Side-chain swaps in a minibinder against a bacterial PLD phosphodiesterase domain-containing protein

The target was a bacterial PLD phosphodiesterase domain-containing protein, represented by this sequence: MRKFISQNETIFKRIEALEQNQLTTNTNIDKIFKALESKDHLQQQGIFFNGQIFDAHKFVSDLIRKAQNNIVLIDNYIDDSTLTLFQKNQNVSVTIYTYSISKTLKLDLEKYNQQYKKIEIKTNKNFHDRFLIIDDKEIYLIGASLKDLGKKVFGFSLLKDIDVNFYKKLTA

The starting design was an 82-residue minibinder: GRQAKLLATVKAQIRLARIYKKNGGLTPALQREFNELYRLMLKYTEDNQKLHSKVFEFLMRMFNEDVPEEGVEEILEAVANS

The two are predicted to dock like this:
Amino acid sequence: MRKFISQNETIFKRIEALEQNQLTTNTNIDKIFKALESKDHLQQQGIFFNGQIFDAHKFVSDLIRKAQNNIVLIDNYIDDSTLTLFQKNQNVSVTIYTYSISKTLKLDLEKYNQQYKKIEIKTNKNFHDRFLIIDDKEIYLIGASLKDLGKKVFGFSLLKDIDVNFYKKLTA
Amino acid sequence: GRQAKLLATVKAQIRLARIYKKNGGLTPALQREFNELYRLMLKYTEDNQKLHSKVFEFLMRMFNEDVPEEGVEEILEAVANS
């Protein structure tokens, strides 16, 4: 525990020094990062930065494909591109909670539902955060709307030690 | 305690987000550092989902939007008082 505090303080001081001194070579940066490069990133959390467009889409697609029963998306800003992501799994129910349903979105949903497994969209104005919930078991906090994949930095966290039914209380 | 670790972690994450904004990105090595700090942030907020979501959303804003210094002060105060 105190070891992690010391490591973080050392990292912070190294970053601060680099920021102030305006790097002239990569040598000092490489030394800092080799010292920090000790662990693989876990698939349970992470951030996709600019240029990781394929990786971000693959991650979301893999989450959608692994669902066996249902998917719930909580995202205040969706469009038809959001709907098309769910084509990747035609075997599960999909419910989306969003802030409002525009006339355009309603028409797009109607056309989508004529061709693919039905998506249900409901309004709920009580959410600030975005969640992707797989099989009522895994709750992913996501940092950008799915319509913005590849256009924004996309973070995610698999939330542990949370009652997987918490969203049902928020949606009732 | 855990509060002090979280504060140090979030301060380091904010510094990396500022480097991102200044340089138009992070090198792969800085990306790996941010992800390790993110793992620690998740660990230190595991018992406080509201705080985790607040810090998480703030960091996403730092990368994707222009956040005024008052916003930075507010999130650091929230972490310090948690």
């Amino acid at each position: 525990m105190r070891k992690f505090i010391s490591q973080n303080e050392t990292i912070f001081k190294r970053i601060e020094a680099l920021e102030q001194n305006q790097l002239t070579t990569n040598t000092n940066i490489d030394k800092i990062f080799k010292a920090l490069e000790s662990k693989d990133h876990l698939q349970q959390q992470g951030i996709f930065f600019n240029g990781q467009i394929f990786d971000a889409h693959k991650f979301v697609s893999d989450l959608i494909r692994k669902a066996q029963n249902n998917i719930v998306l909580i995202d205040n800003y969706i469009d038809d591109s959001t709907l098309t992501l769910f084509q990747k799994n035609q075997n599960v129910s999909v419910t989306i909670y969003t802030y409002s349903i525009s006339k355009t979105l309603k028409l797009d949903l109607e056309k989508y539902n004529q061709q693919y497994k039905k998506i249900e969209i409901k309004t709920n104005k009580n959410f600030h955060d975005r969640f992707l919930i797989i099989d009522d078991k895994e709750i992913y906090l996501i940092g950008a709307s799915l319509k913005d994949l590849g256009k924004k930095v996309f973070g995610f966290s698999l939330l542990k030690d949370i009652d997987v039914n918490f969203y049902k209380k928020l949606t009732a | 305690g855990r509060q002090a670790k979280l504060l140090a972690t979030v301060k380091a994450q904010i510094r990396l987000a500022r480097i991102y904004k200044k340089n138009g990105g992070l090198t792969p090595a800085l990306q790996r550092e941010f992800n390790e700090l993110y793992r620690l942030m998740l660990k230190y907020t595991e018992d406080n989902q509201k705080l985790h979501s607040k810090v998480f959303e703030f960091l996403m804003r730092m990368f994707n939007e222009d956040v005024p210094e008052e916003g930075v002060e507010e999130i650091l105060e929230a972490v310090a008082n948690s």

All structures and effects on binding were predicted by computer, and none was measured.

The first mutant carried E57→S in the binder's third helix, and computed binding went up. The glutamate had formed a salt bridge with target R130 but also pressed against the like-charged D129. Serine gave up the bridge and hydrogen-bonded to D129 as the binder shifted, suggesting that relief from repulsion outweighed the lost ion pair. This mutant became the baseline, the design on which further swaps were made.

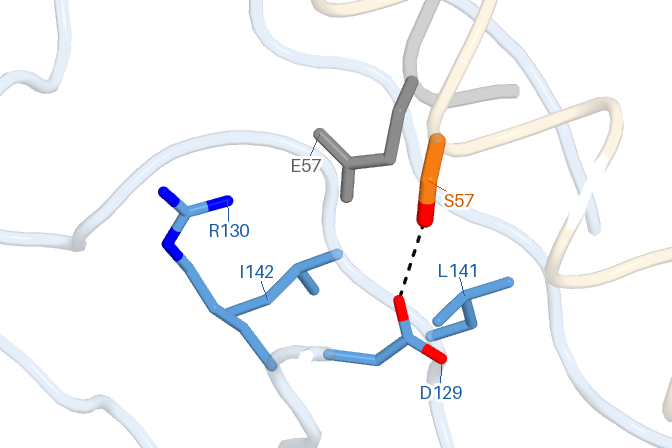
E57→S, with the old side chain in gray, the new one in orange, and target residues including D129 and R130 in blue. The close-ups each come from a single predicted structure, whose polar contacts are dashed; the text follows the consensus of the predictions, so the two can differ.

The swap R32→W, in the second helix, left the prediction essentially unchanged and was not kept. Although the binder moved, neither side chain held a steady contact with the target, so the large indole apparently had nothing to rest on.

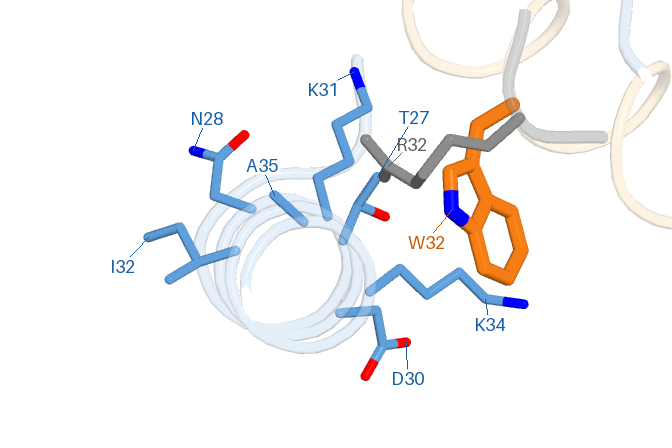
R32→W, shown with target residues including N28, K31 and I32.

With F34→Y, also in the second helix, the mutant came out ahead in the prediction and became the baseline. Both rings lay against target I47 and F49, a hydrophobic pair well suited to an aromatic partner. Elsewhere, binder N35 lost its hydrogen bond to the target's I47 backbone, and binder M60 lost contact with the same residue. These changes did not explain the benefit of the added hydroxyl.

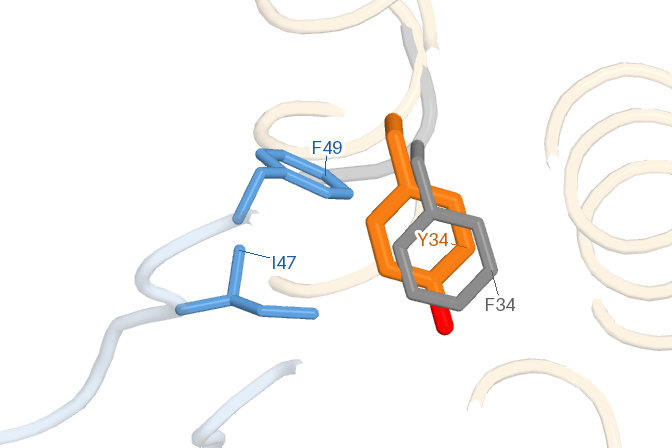
F34→Y beside target I47 and F49.

At the neighboring position, E33→L sent computed binding sharply down and was discarded. The glutamate had made a salt bridge with target R14 and leaned on target L18, whereas leucine met only target I15. A hydrocarbon side chain cannot pair with arginine, which may have accounted for part of the loss.

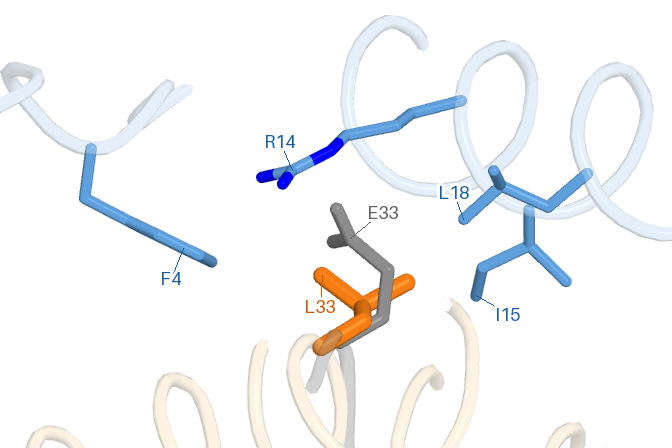
E33→L with target F4, R14, I15 and L18.

The second-helix swap L42→K was expected to enhance affinity and joined the baseline. Leucine had simply rested against target Q45. Lysine kept that contact and added hydrogen bonds to target S157 and the backbone of Q44 and L158. Its long chain and terminal amine probably suited a site lined with oxygen atoms that leucine could not satisfy. Binder E46 also gained a salt bridge with target K160, while binder H52 and F56 settled against target S157.

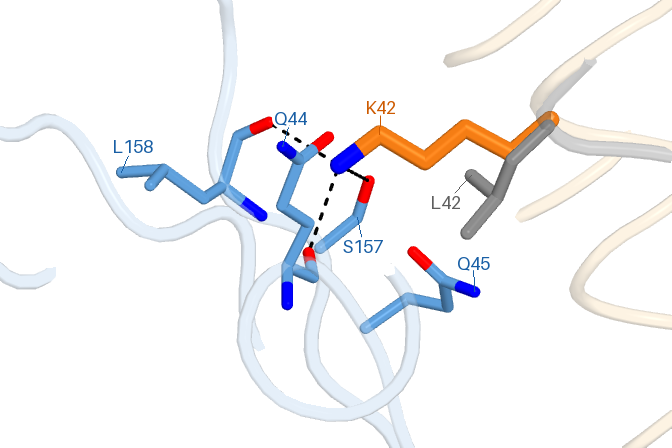
L42→K with target Q44, Q45, S157 and L158, the old binder overlaid on the new pose.

Restoring the original residue through S57→E put the mutant behind in the prediction. The serine's hydrogen bond to target D129 again gave way to two closely spaced negative charges, and binder Q49 lost a hydrogen bond to the backbone of target K160. The recovered salt bridge with target R130 seemed too little compensation, and serine stayed.

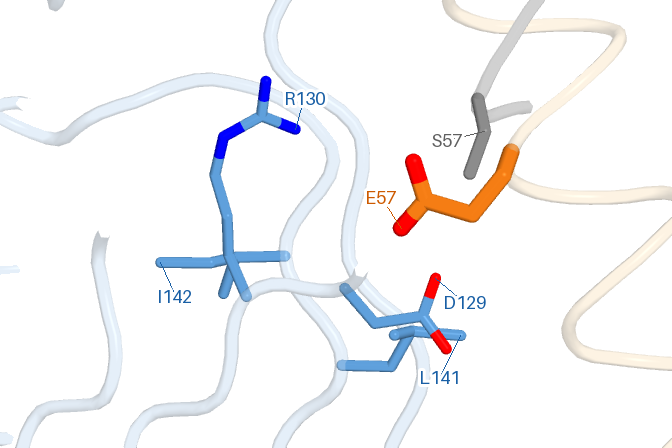
S57→E with target D129, R130, L141 and I142.

Computed binding fell steeply with F56→I in the third helix. The phenylalanine had spread across target L141, I142, G143, G155, F156 and S157. Glycines leave the backbone exposed, offering a flat surface that a ring plausibly covered better than a shorter, branched side chain could. The mutant could not be placed reliably on the target, so its contacts were unknown, and binder F56 was retained.

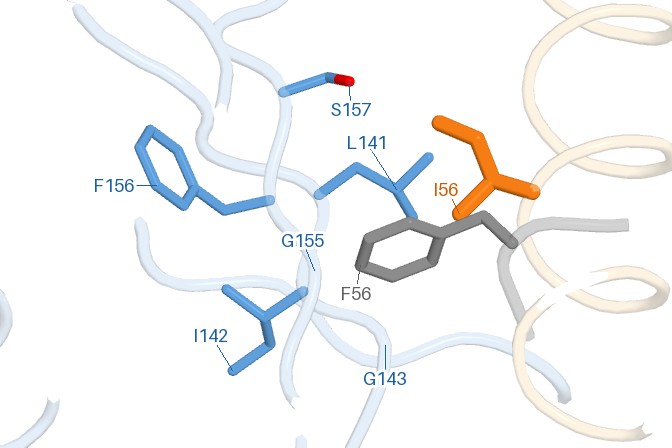
F56→I with target L141 to G143 and G155 to S157.

Farther along that helix, N64→V was expected to reduce affinity greatly and was rejected. Asparagine had lain against target K152 and V153 and hydrogen-bonded to the V153 backbone. A valine side chain cannot make that bond, a likely cause of the loss, although no dependable model of the mutant complex emerged to support this reading.

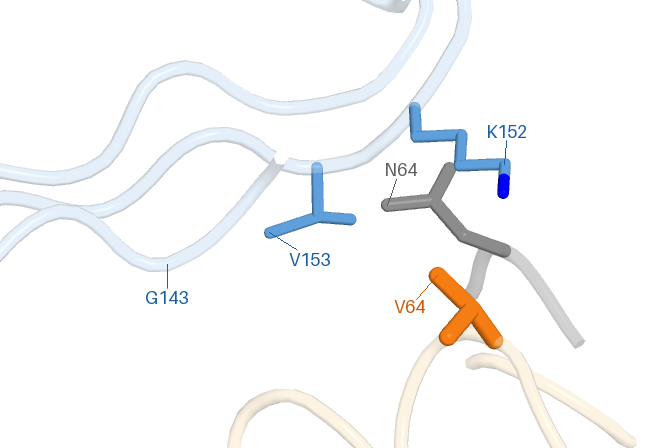
N64→V with target G143, K152 and V153.

The E33→T mutant came out behind in the prediction, leaving the baseline as it was. Threonine only grazed target I15, L18 and I29, but the glutamate in this baseline had itself merely brushed target R14. Glutamate was thus preferred to both leucine and threonine, for reasons that the earlier salt bridge could not fully explain.

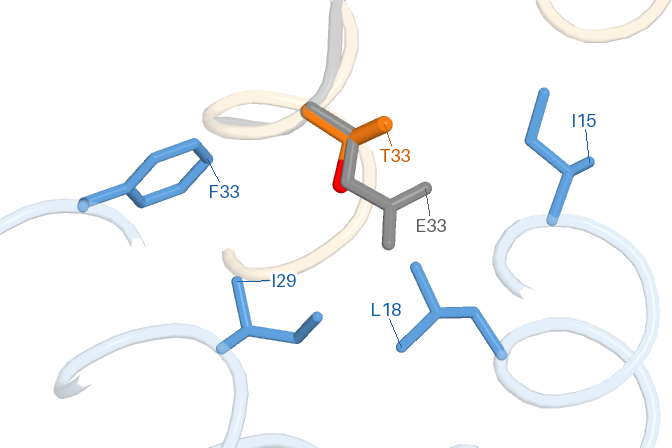
E33→T with target I15, L18, I29 and F33, the old binder overlaid on the new pose.

When S53→I was introduced in the third helix, computed binding rose, and the swap was carried forward. Serine had scarcely reached target D129 and L141. Isoleucine nestled against both and against target F131, as the binder shifted and its H52 ceased to pack against target S157. The larger, hydrophobic side chain probably filled space that serine had left empty.

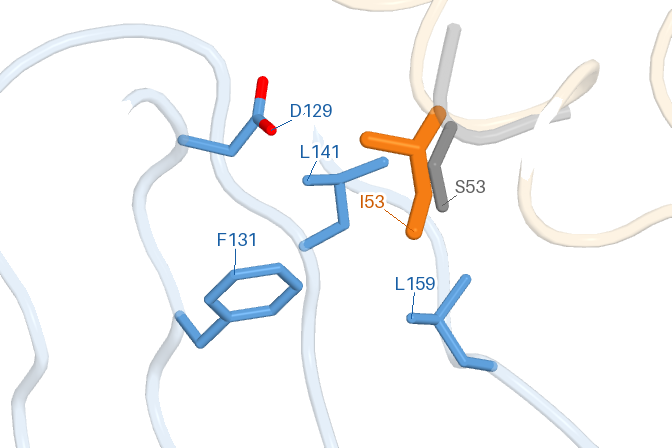
S53→I with target D129, F131, L141 and L159.

The second-helix mutant Y38→M came out ahead in the prediction and took over as the baseline. Tyrosine had contacted target Q45 and G46 and hydrogen-bonded to the F156 backbone, whereas methionine lay over target G46 and I47. The binder moved, and its M60 lost contact with target G155. A flexible, nonpolar chain may have fitted beside I47 well enough to offset the missing hydrogen bond, though the contacts alone did not establish this.

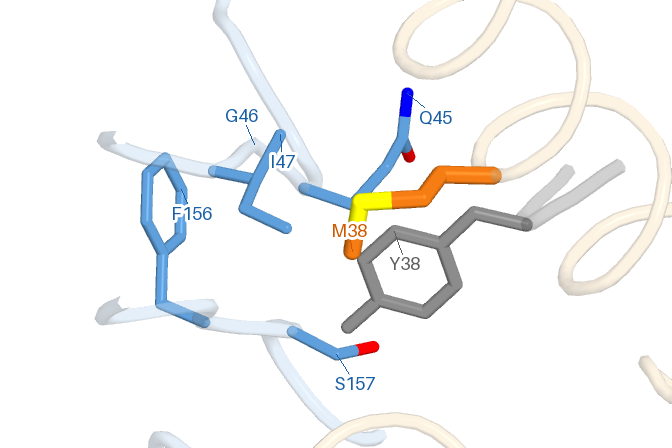
Y38→M with target Q45, G46, I47, F156 and S157.

Reversing a charge on the second helix with E36→K made no appreciable difference to computed binding, and the swap was dropped. Glutamate had no steady partner, while lysine approached the similarly positive target R14. Binder E33 gained a contact with that arginine, but these changes appeared either to cancel or to matter little.

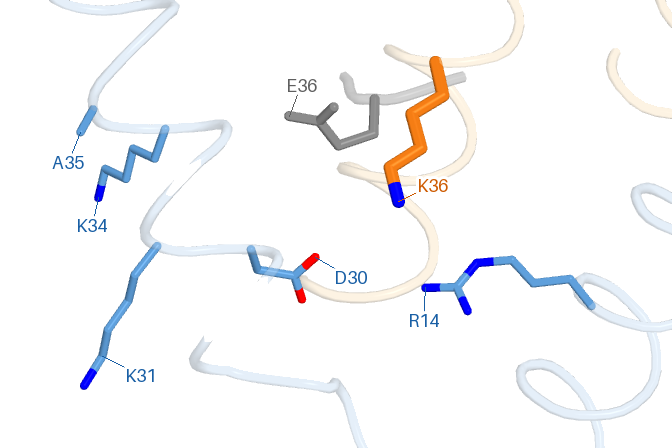
E36→K with target residues including R14, D30 and K31.

In the loop between the first two helices, T27→S finished about level with the baseline in the prediction and was not adopted. Threonine had made no lasting contact, and the smaller serine touched target Q22. An added contact was therefore no guarantee of higher predicted affinity.

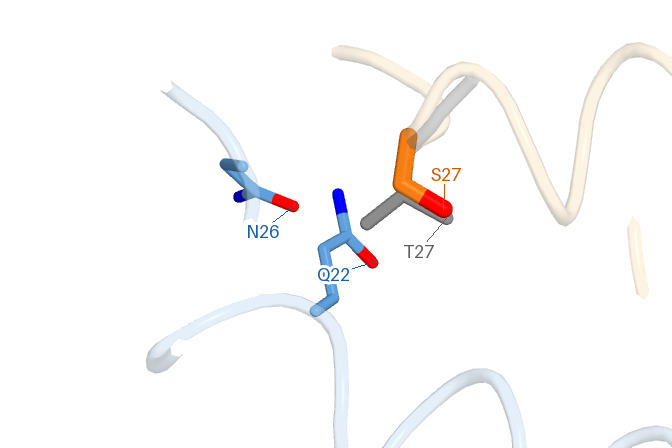
T27→S with target Q22 and N26, the old binder overlaid on the new pose.

The swap E36→I was expected to leave affinity much as it was, and the baseline stood. Unlike the unpartnered glutamate, isoleucine met target F33 in a shifted pose. Since acidic, basic and hydrophobic residues fared alike, binder position 36 probably lay outside the part of the interface that mattered.

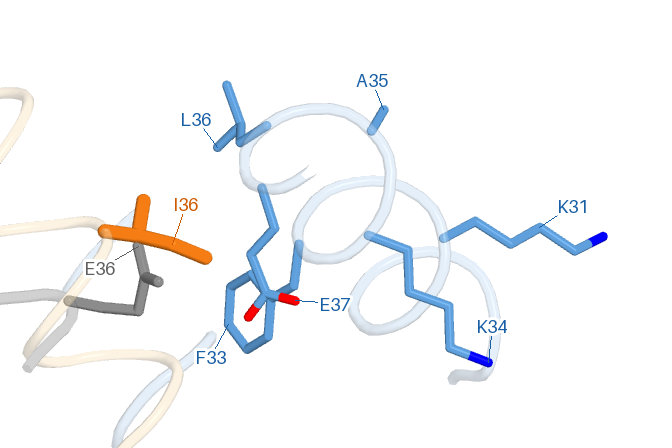
E36→I with target residues including F33, K34 and L36.

With Y20→L in the first helix, the mutant fell far behind in the prediction and was set aside. Tyrosine had spanned target F49, N50 and V153, but leucine reached only F49. As the pose shifted, binder Y34 left target F49, and binder K42 lost its hold on target Q44 and Q45. New hydrogen bonds from binder Q31 and N35 to the target's I47 backbone did not compensate. The tyrosine's reach across two target loops may have steadied the wider interface.

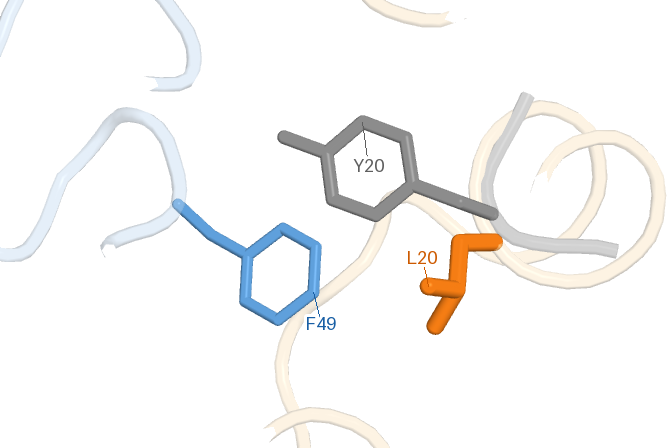
Y20→L with target F49, the old binder overlaid on the new pose.

The best design overall combined F34→Y, Y38→M, L42→K, S53→I and E57→S, and it came out far ahead of the starting design in the prediction. Its sequence was: GRQAKLLATVKAQIRLARIYKKNGGLTPALQREYNELMRLMKKYTEDNQKLHIKVFSFLMRMFNEDVPEEGVEEILEAVANS

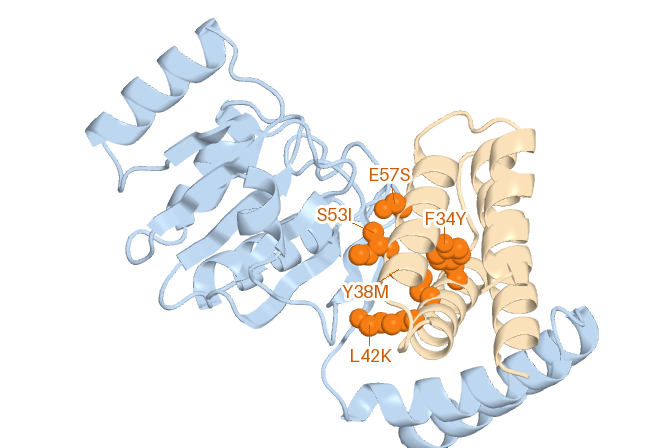
The final complex, with the target in pale blue, the binder in pale orange and the side chains that differ from the start as orange spheres.

Taken together, the predictions favored a binder that covered the target's strands and adjoining loops with aromatic and hydrophobic side chains. They preferred a ring at binder position 56 over target G143 and G155, and tyrosines at binder positions 20 and 34 around target F49. Flexible methionine suited position 38 beside target G46 and I47, and isoleucine suited position 53 against target F131 and L141. Binder M60 and F63 extended this surface in the confidently modelled final complex, but were never varied.

Among polar residues, the predictions favored lysine at binder position 42 and asparagine at 64, both bonding to the target's backbone, along with a small, neutral serine at 57 and, for less clear reasons, glutamate at 33. The swaps tried at 27, 32 and 36 offered no clear computed gain. The changes to avoid, on this predicted evidence, were a negative charge beside target D129, branched aliphatic residues in place of the rings at binder positions 20 and 56, and nonpolar replacements for binder E33 or N64.